Side-chain substitutions in a minibinder against a DUF2190 family protein

The target is a DUF2190 family protein from Alphaproteobacteria, and the sequence used here may be a single domain of it. Its binding site consists of largely hydrophobic strand residues, bordered by a short helical stretch and by loops that carry polar and charged side chains.

Target sequence: MAYLSKDLSVLAYANGFTLWHYITPDAAATVDTTGYFNAAVDMLRTGDIIIANVDTATTPKAGLFLVSAAAGGVVDVNDMTQVGAANAD

The binder is a helical miniprotein of 91 residues.

Starting sequence: SRFRRLLRRLVRVMERAESRFSADEKERVYRRFLRAAAAVEAYDGSRASEDRARLELLAFAMELYNILEENFPADSAFLRETRRLMRAILQ

Predicted complex (target, then binder):
């Protein structure tokens, strides 16, 4: 699968910081591949956070990606920090 | 203000391209335009109004960009101009 611009949305802008949402059937490991978000290099900036819903067709997961680089036509993000553990309470 | 100029430029792209848009696409982008116009009109120099204007302009530009991608080749001048405007909104 590949990045789909229609699935990226801006949630908030403040202090030069942009908060995004992204949703995809792709796995987190696919999304964190360098260059996955290259089509969005004109919008994504180092330090932005993407709230993501991944694996949406199988076992959905949610997490946060930090944009670690967005220059020279290339976007890189860190590995997803997963949010929401199984409900053990 | 610079936000008014950015808005006018996005509207010009939308107006020049809209003959290709479906009725649903027109409704989606027009709704975003109205929100952006309201935020730009409410801009008063405060940080909150500046952040709101940038948010709504970017959301309008992204909706326009997504619709343009569905209706024009990847190398279209419309797509290039809209990407340039997205960069300018974030500066």
């Amino acid at each position: 699968m590949a990045y789909l611009s229609k699935d990226l949305s801006v949630l908030a802008y403040a202090n030069g910081f942009t908060l995004w949402h992204y949703i995809t059937p792709d796995a987190a490991a696919t999304v964190d591949t360098t260059g996955y978000f290259n089509a969005a290099v004109d919008m994504l900036r180092t330090g932005d956070i993407i709230i993501a819903n991944v694996d949406t067709a199988t076992t959905p997961k949610a997490g946060l990606f930090l944009v670690s680089a967005a220059a020279g036509g290339v976007v890189d993000v860190n590995d997803m920090t997963q949010v929401g553990a199984a409900n053990a309470d | 203000s610079r936000f008014r100029r950015l808005l006018r430029r996005l509207v010009r792209v939308m107006e020049r391209a809209e003959s290709r848009f479906s009725a649903d696409e027109k409704e989606r982008v027009y709704r975003r335009f109205l929100r952006a116009a309201a935020a730009v009109e409410a801009y008063d120099g405060s940080r909150a109004s500046e952040d709101r204007a940038r948010l709504e302009l970017l959301a309008f530009a992204m909706e326009l960009y997504n619709i343009l991608e569905e209706n024009f080749p990847a190398d279209s001048a419309f797509l290039r101009e809209t990407r340039r405007l997205m960069r300018a909104i974030l500066q």

All structures and binding effects described here are computed, and none was measured in an experiment.

In the starting design, which serves as the first lead, binder helix 3 lays L55, L58 and M62 across the target's strands, around V10, A12 and W20. Helix 4 meets the target loop bearing D42 and M43. Each mutant is made from the current lead and compared with it.

The first substitution, R54W, is predicted to weaken binding. The original arginine on helix 3 rests against target Y13, whereas the mutant cannot be placed reliably on the target. Aromatic rings often pair well, but tryptophan may be too bulky and rigid for this spot.

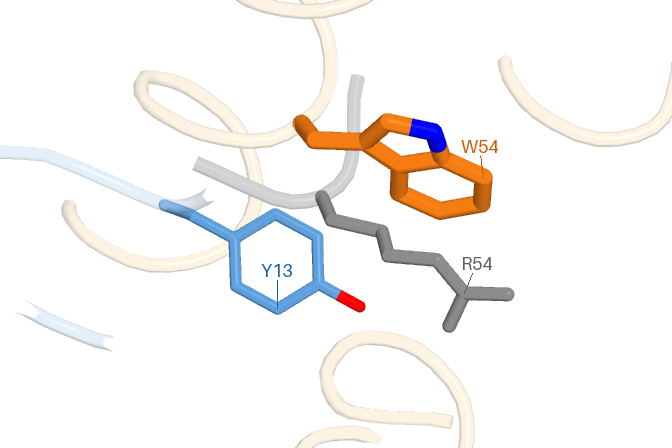
R54W beside target Y13, with the old side chain in gray, the new one in orange and the target in blue. Each close-up shows one of several predicted models, with close polar atoms joined by dashes; the text goes by what most predictions agree on, which may be fewer bonds.

Together, D51V and Q91W are predicted to weaken binding. Binder D51 lies against target Y13 and A14, while the terminal Q91 only grazes target R45. Both become hydrophobic, and with no dependable model of the resulting complex, neither can be singled out.

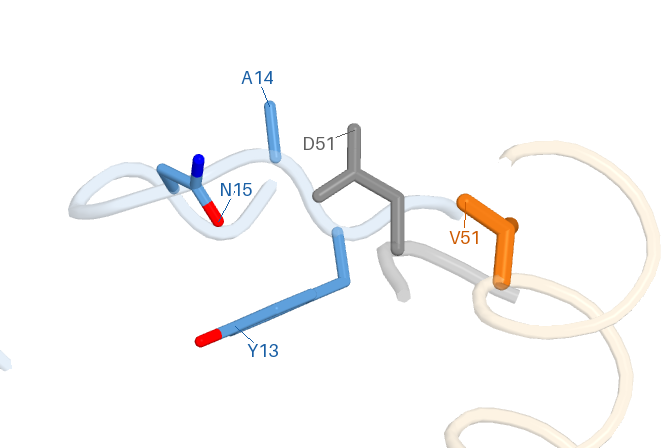
D51V with target Y13, A14 and N15.

For L58E with N66Q, the prediction is weaker binding. Binder L58 sits on target V10 and W20, and N66 hydrogen-bonds to target S5 while touching K6. The mutant's placement is uncertain. Burying a charge among hydrophobic residues is a plausible cost, although N66Q may contribute.

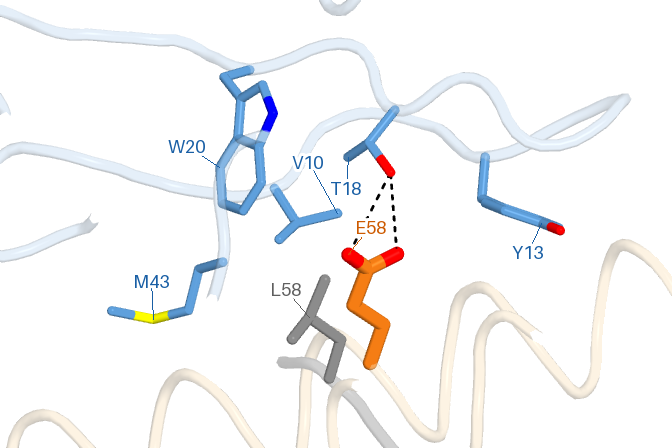
L58E among target V10, Y13, T18, W20 and M43.

Pairing N66E with Q91E is also expected to weaken binding. The original residues lie by target K6 and R45, so glutamates might seem natural partners, yet no convincing bound arrangement emerges. A nearby opposite charge does not guarantee a salt bridge.

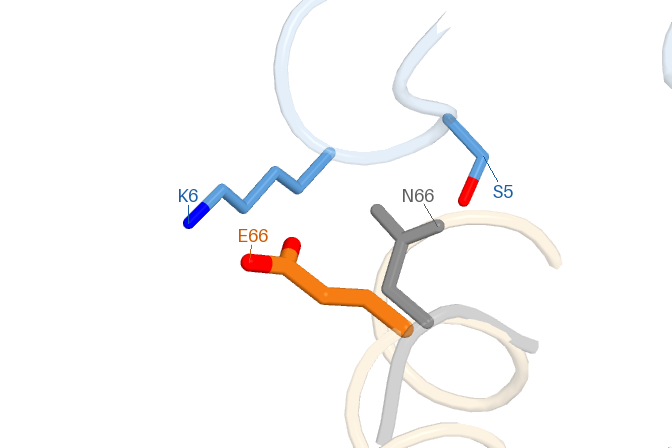
N66E with target S5 and K6.

N66T alone leaves predicted binding about the same. Threonine keeps the contact with target K6 but gives up the hydrogen bond to S5, which suggests that this bond is dispensable. The starting design remains the current lead.

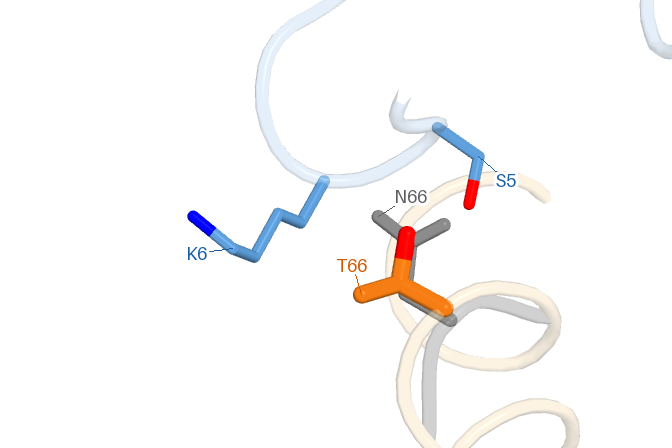
N66T with target S5 and K6.

The next mutant, D51N with R54I, is predicted to strengthen binding greatly. N51 retains the contacts with target Y13 and A14 and adds hydrogen bonding to N15, including its backbone. I54 takes over from arginine against target Y13, where a compact hydrophobic side chain may suit the ring better, and binder L58 now also reaches target M43. Either substitution could be responsible, and both pass into the current lead.

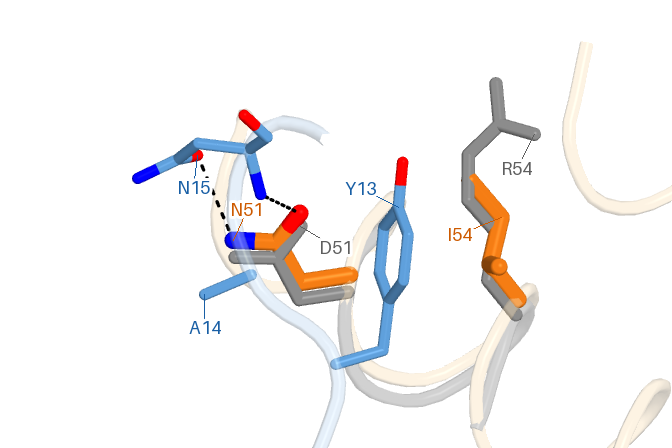
D51N and R54I with target Y13, A14 and N15.

At the same positions, N51E and I54E are predicted to weaken binding sharply. They replace the amide that bonds to target N15 and the hydrophobic group on Y13, and the binder no longer has a trustworthy placement. Two carboxylates a helical turn apart may repel each other and be costly to shield from water.

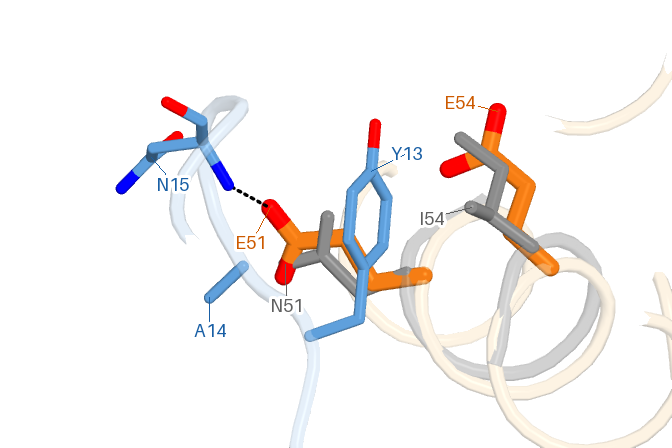
N51E and I54E with target Y13, A14 and N15.

Combining N51M with M86Y gives much weaker predicted binding. Methionine cannot reproduce the side-chain hydrogen bonding of N51 to target N15, and tyrosine puts a rigid ring where the flexible M86 of helix 4 meets target M43. Either could hurt, but the modelled complex is too uncertain to tell.

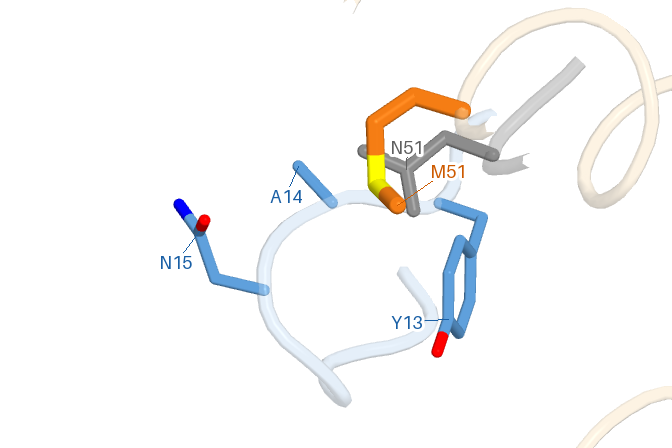
N51M with target Y13, A14 and N15.

On helix 4, R83A and L90S are predicted to weaken binding by a wide margin. Alanine loses the salt bridge from R83 to target D42. In the current lead, L90 nestles against target Y13, M43 and R45, with a backbone hydrogen bond to R45, whereas serine merely brushes Y13 and R45. Helix 3 is affected too: L55 loses target V10, and L58 trades target W20 and M43 for Y13. Shortening both side chains appears to disturb packing across the site.

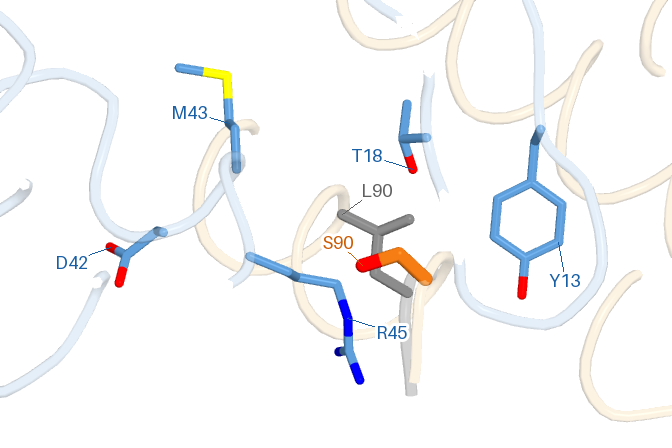
L90S with target Y13, T18, D42, M43 and R45.

With L58Q, binding is predicted to weaken. Glutamine forms a hydrogen bond to target T18 but abandons leucine's packing against V10, W20 and M43. Binder M62 also loses target V10, R83 its salt bridge to target D42, and L90 its contact with target Y13. The new polar bond seems a poor exchange for hydrophobic packing at the center of the interface.

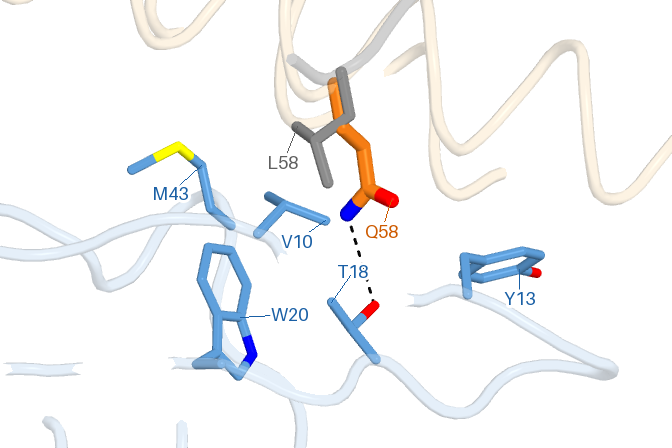
L58Q among target V10, Y13, T18, W20 and M43.

The substitution N66D is predicted to weaken binding severely. Unlike asparagine, which engages target S5 and K6, aspartate makes no lasting contact, and the binder sits differently on the target. Since threonine lost the S5 bond harmlessly in the starting design, the negative charge is a likelier cause than the missing bond.

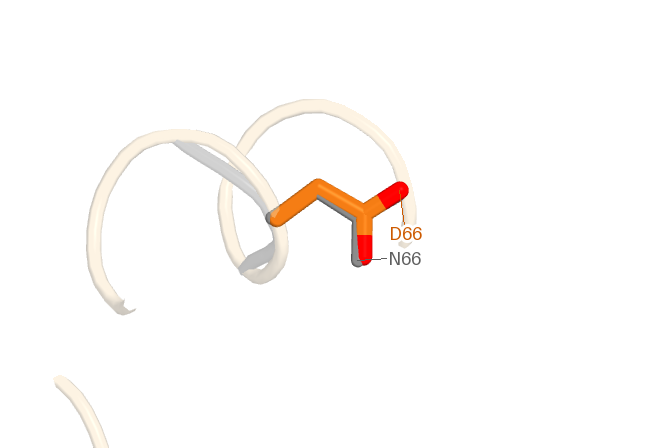
N66D, with the old binder superimposed on the new pose and no target residue near enough to draw.

Made together, N51D and I67A are predicted to strengthen binding greatly. Position 51 returns to aspartate, staying against target Y13 and A14 but losing its hydrogen bonding to N15. Position 67 on helix 3 has no persistent target contact before or after. The contacts do not explain the gain, though they suggest that bonding from position 51 to target N15 is not essential. This mutant becomes the current lead, differing from the start by R54I and I67A.

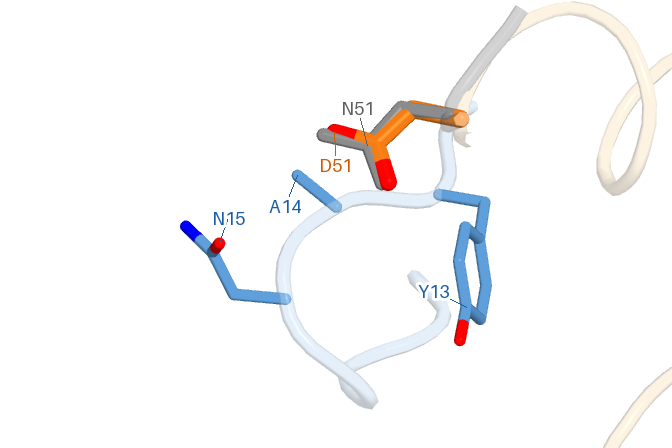
N51D with target Y13, A14 and N15.

L55V with R87K weakens predicted binding. Valine keeps leucine's contacts with target V10 and A12 and adds Y13, while lysine only skims target D42, where arginine made a salt bridge. Preserving a charge need not preserve its interaction, although the valine may share the blame.

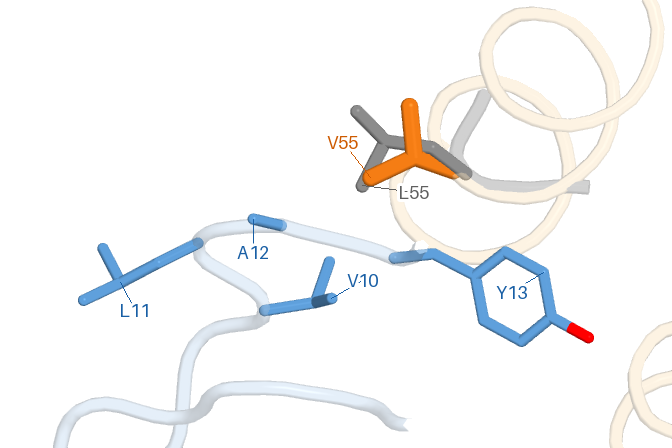
L55V with target V10, L11, A12 and Y13.

The charge reversal E81R leaves predicted binding essentially unchanged. Neither side chain at this helix 4 position makes sustained contact with the target, and the current lead keeps E81.

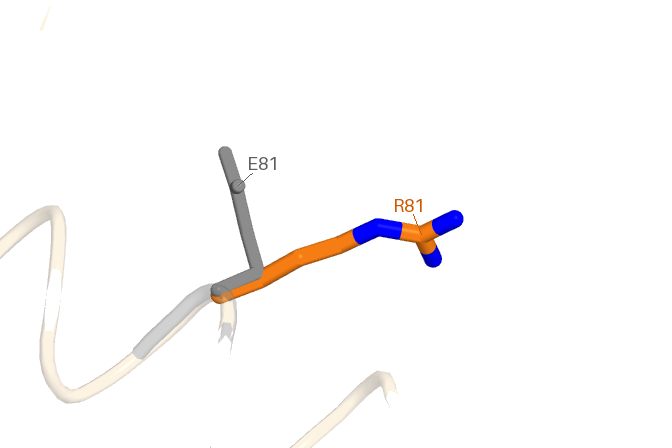
E81R, with no target residue near enough to draw.

On its own, R87S is predicted to weaken binding. Arginine lies against target D42 and forms a salt bridge with it, whereas serine hardly reaches it. Together with the lysine mutant, this suggests that arginine's length and broad charged tip suit D42.

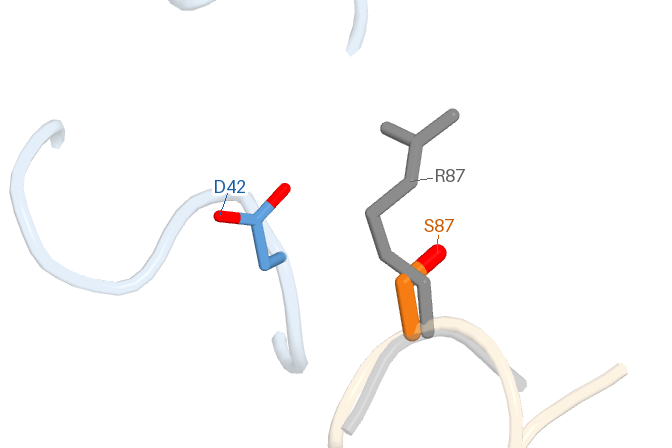
R87S with target D42.

The substitution M86Q is predicted to strengthen binding, and it joins the current lead. Glutamine rests against target M43 as methionine did, while binder R83 loses its packing and salt bridge with target D42. A polar side chain of similar length may suit the edge of the hydrophobic patch, but the contacts offer no clear reason for the gain.

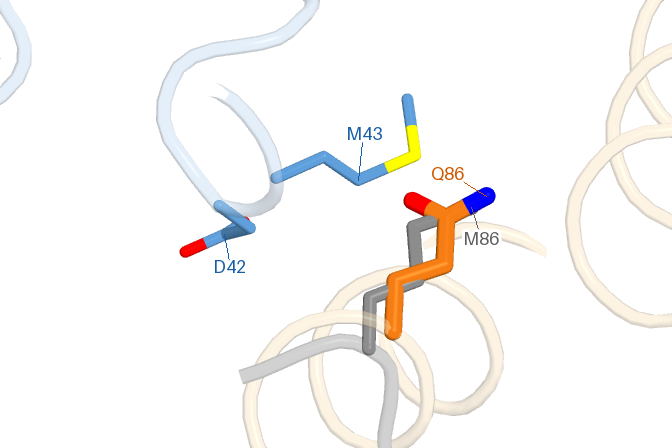
M86Q with target D42 and M43.

The best design of the series carries R54I, I67A and M86Q. It is predicted to bind far more strongly than the start, and its interface is modelled with confidence.

Final sequence: SRFRRLLRRLVRVMERAESRFSADEKERVYRRFLRAAAAVEAYDGSRASEDRAILELLAFAMELYNALEENFPADSAFLRETRRLQRAILQ

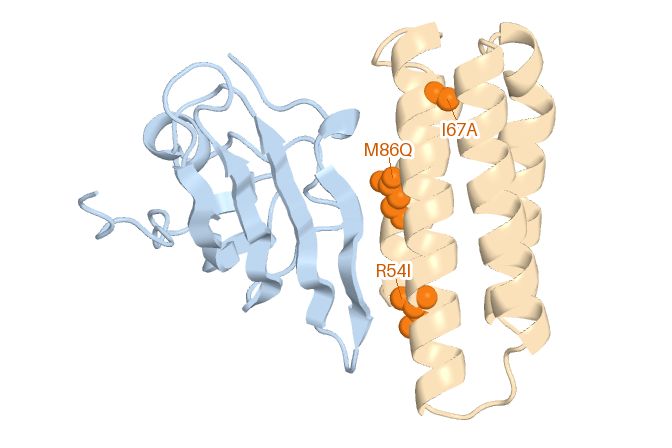
The whole final complex, with the target in pale blue, the binder in pale orange and the side chains that differ from the start as orange spheres.

Against this target, the predictions favor a hydrophobic center: binder I54 on target Y13, L55 on V10 and A12, L58 and M62 over V10, W20 and M43, and L90 against Y13, M43 and R45. Around it they favor polar side chains, with binder D51 beside target Y13 and A14, N66 and E69 hydrogen-bonded to S5, Q86 on M43, and R87 paired with D42. Threonine appears tolerable at binder position 66, and the R83 salt bridge is not required. I54 and A67 belong to the favored combination, although neither is tested alone.

The predictions argue against a polar residue at binder position 58, a negative charge at 66, tryptophan at 54 and a shorter side chain at 87. With less certainty, because the evidence comes from paired substitutions, they also discourage glutamates at 51 and 54, valine or methionine at 51, tyrosine at 86 and a small polar residue at 90.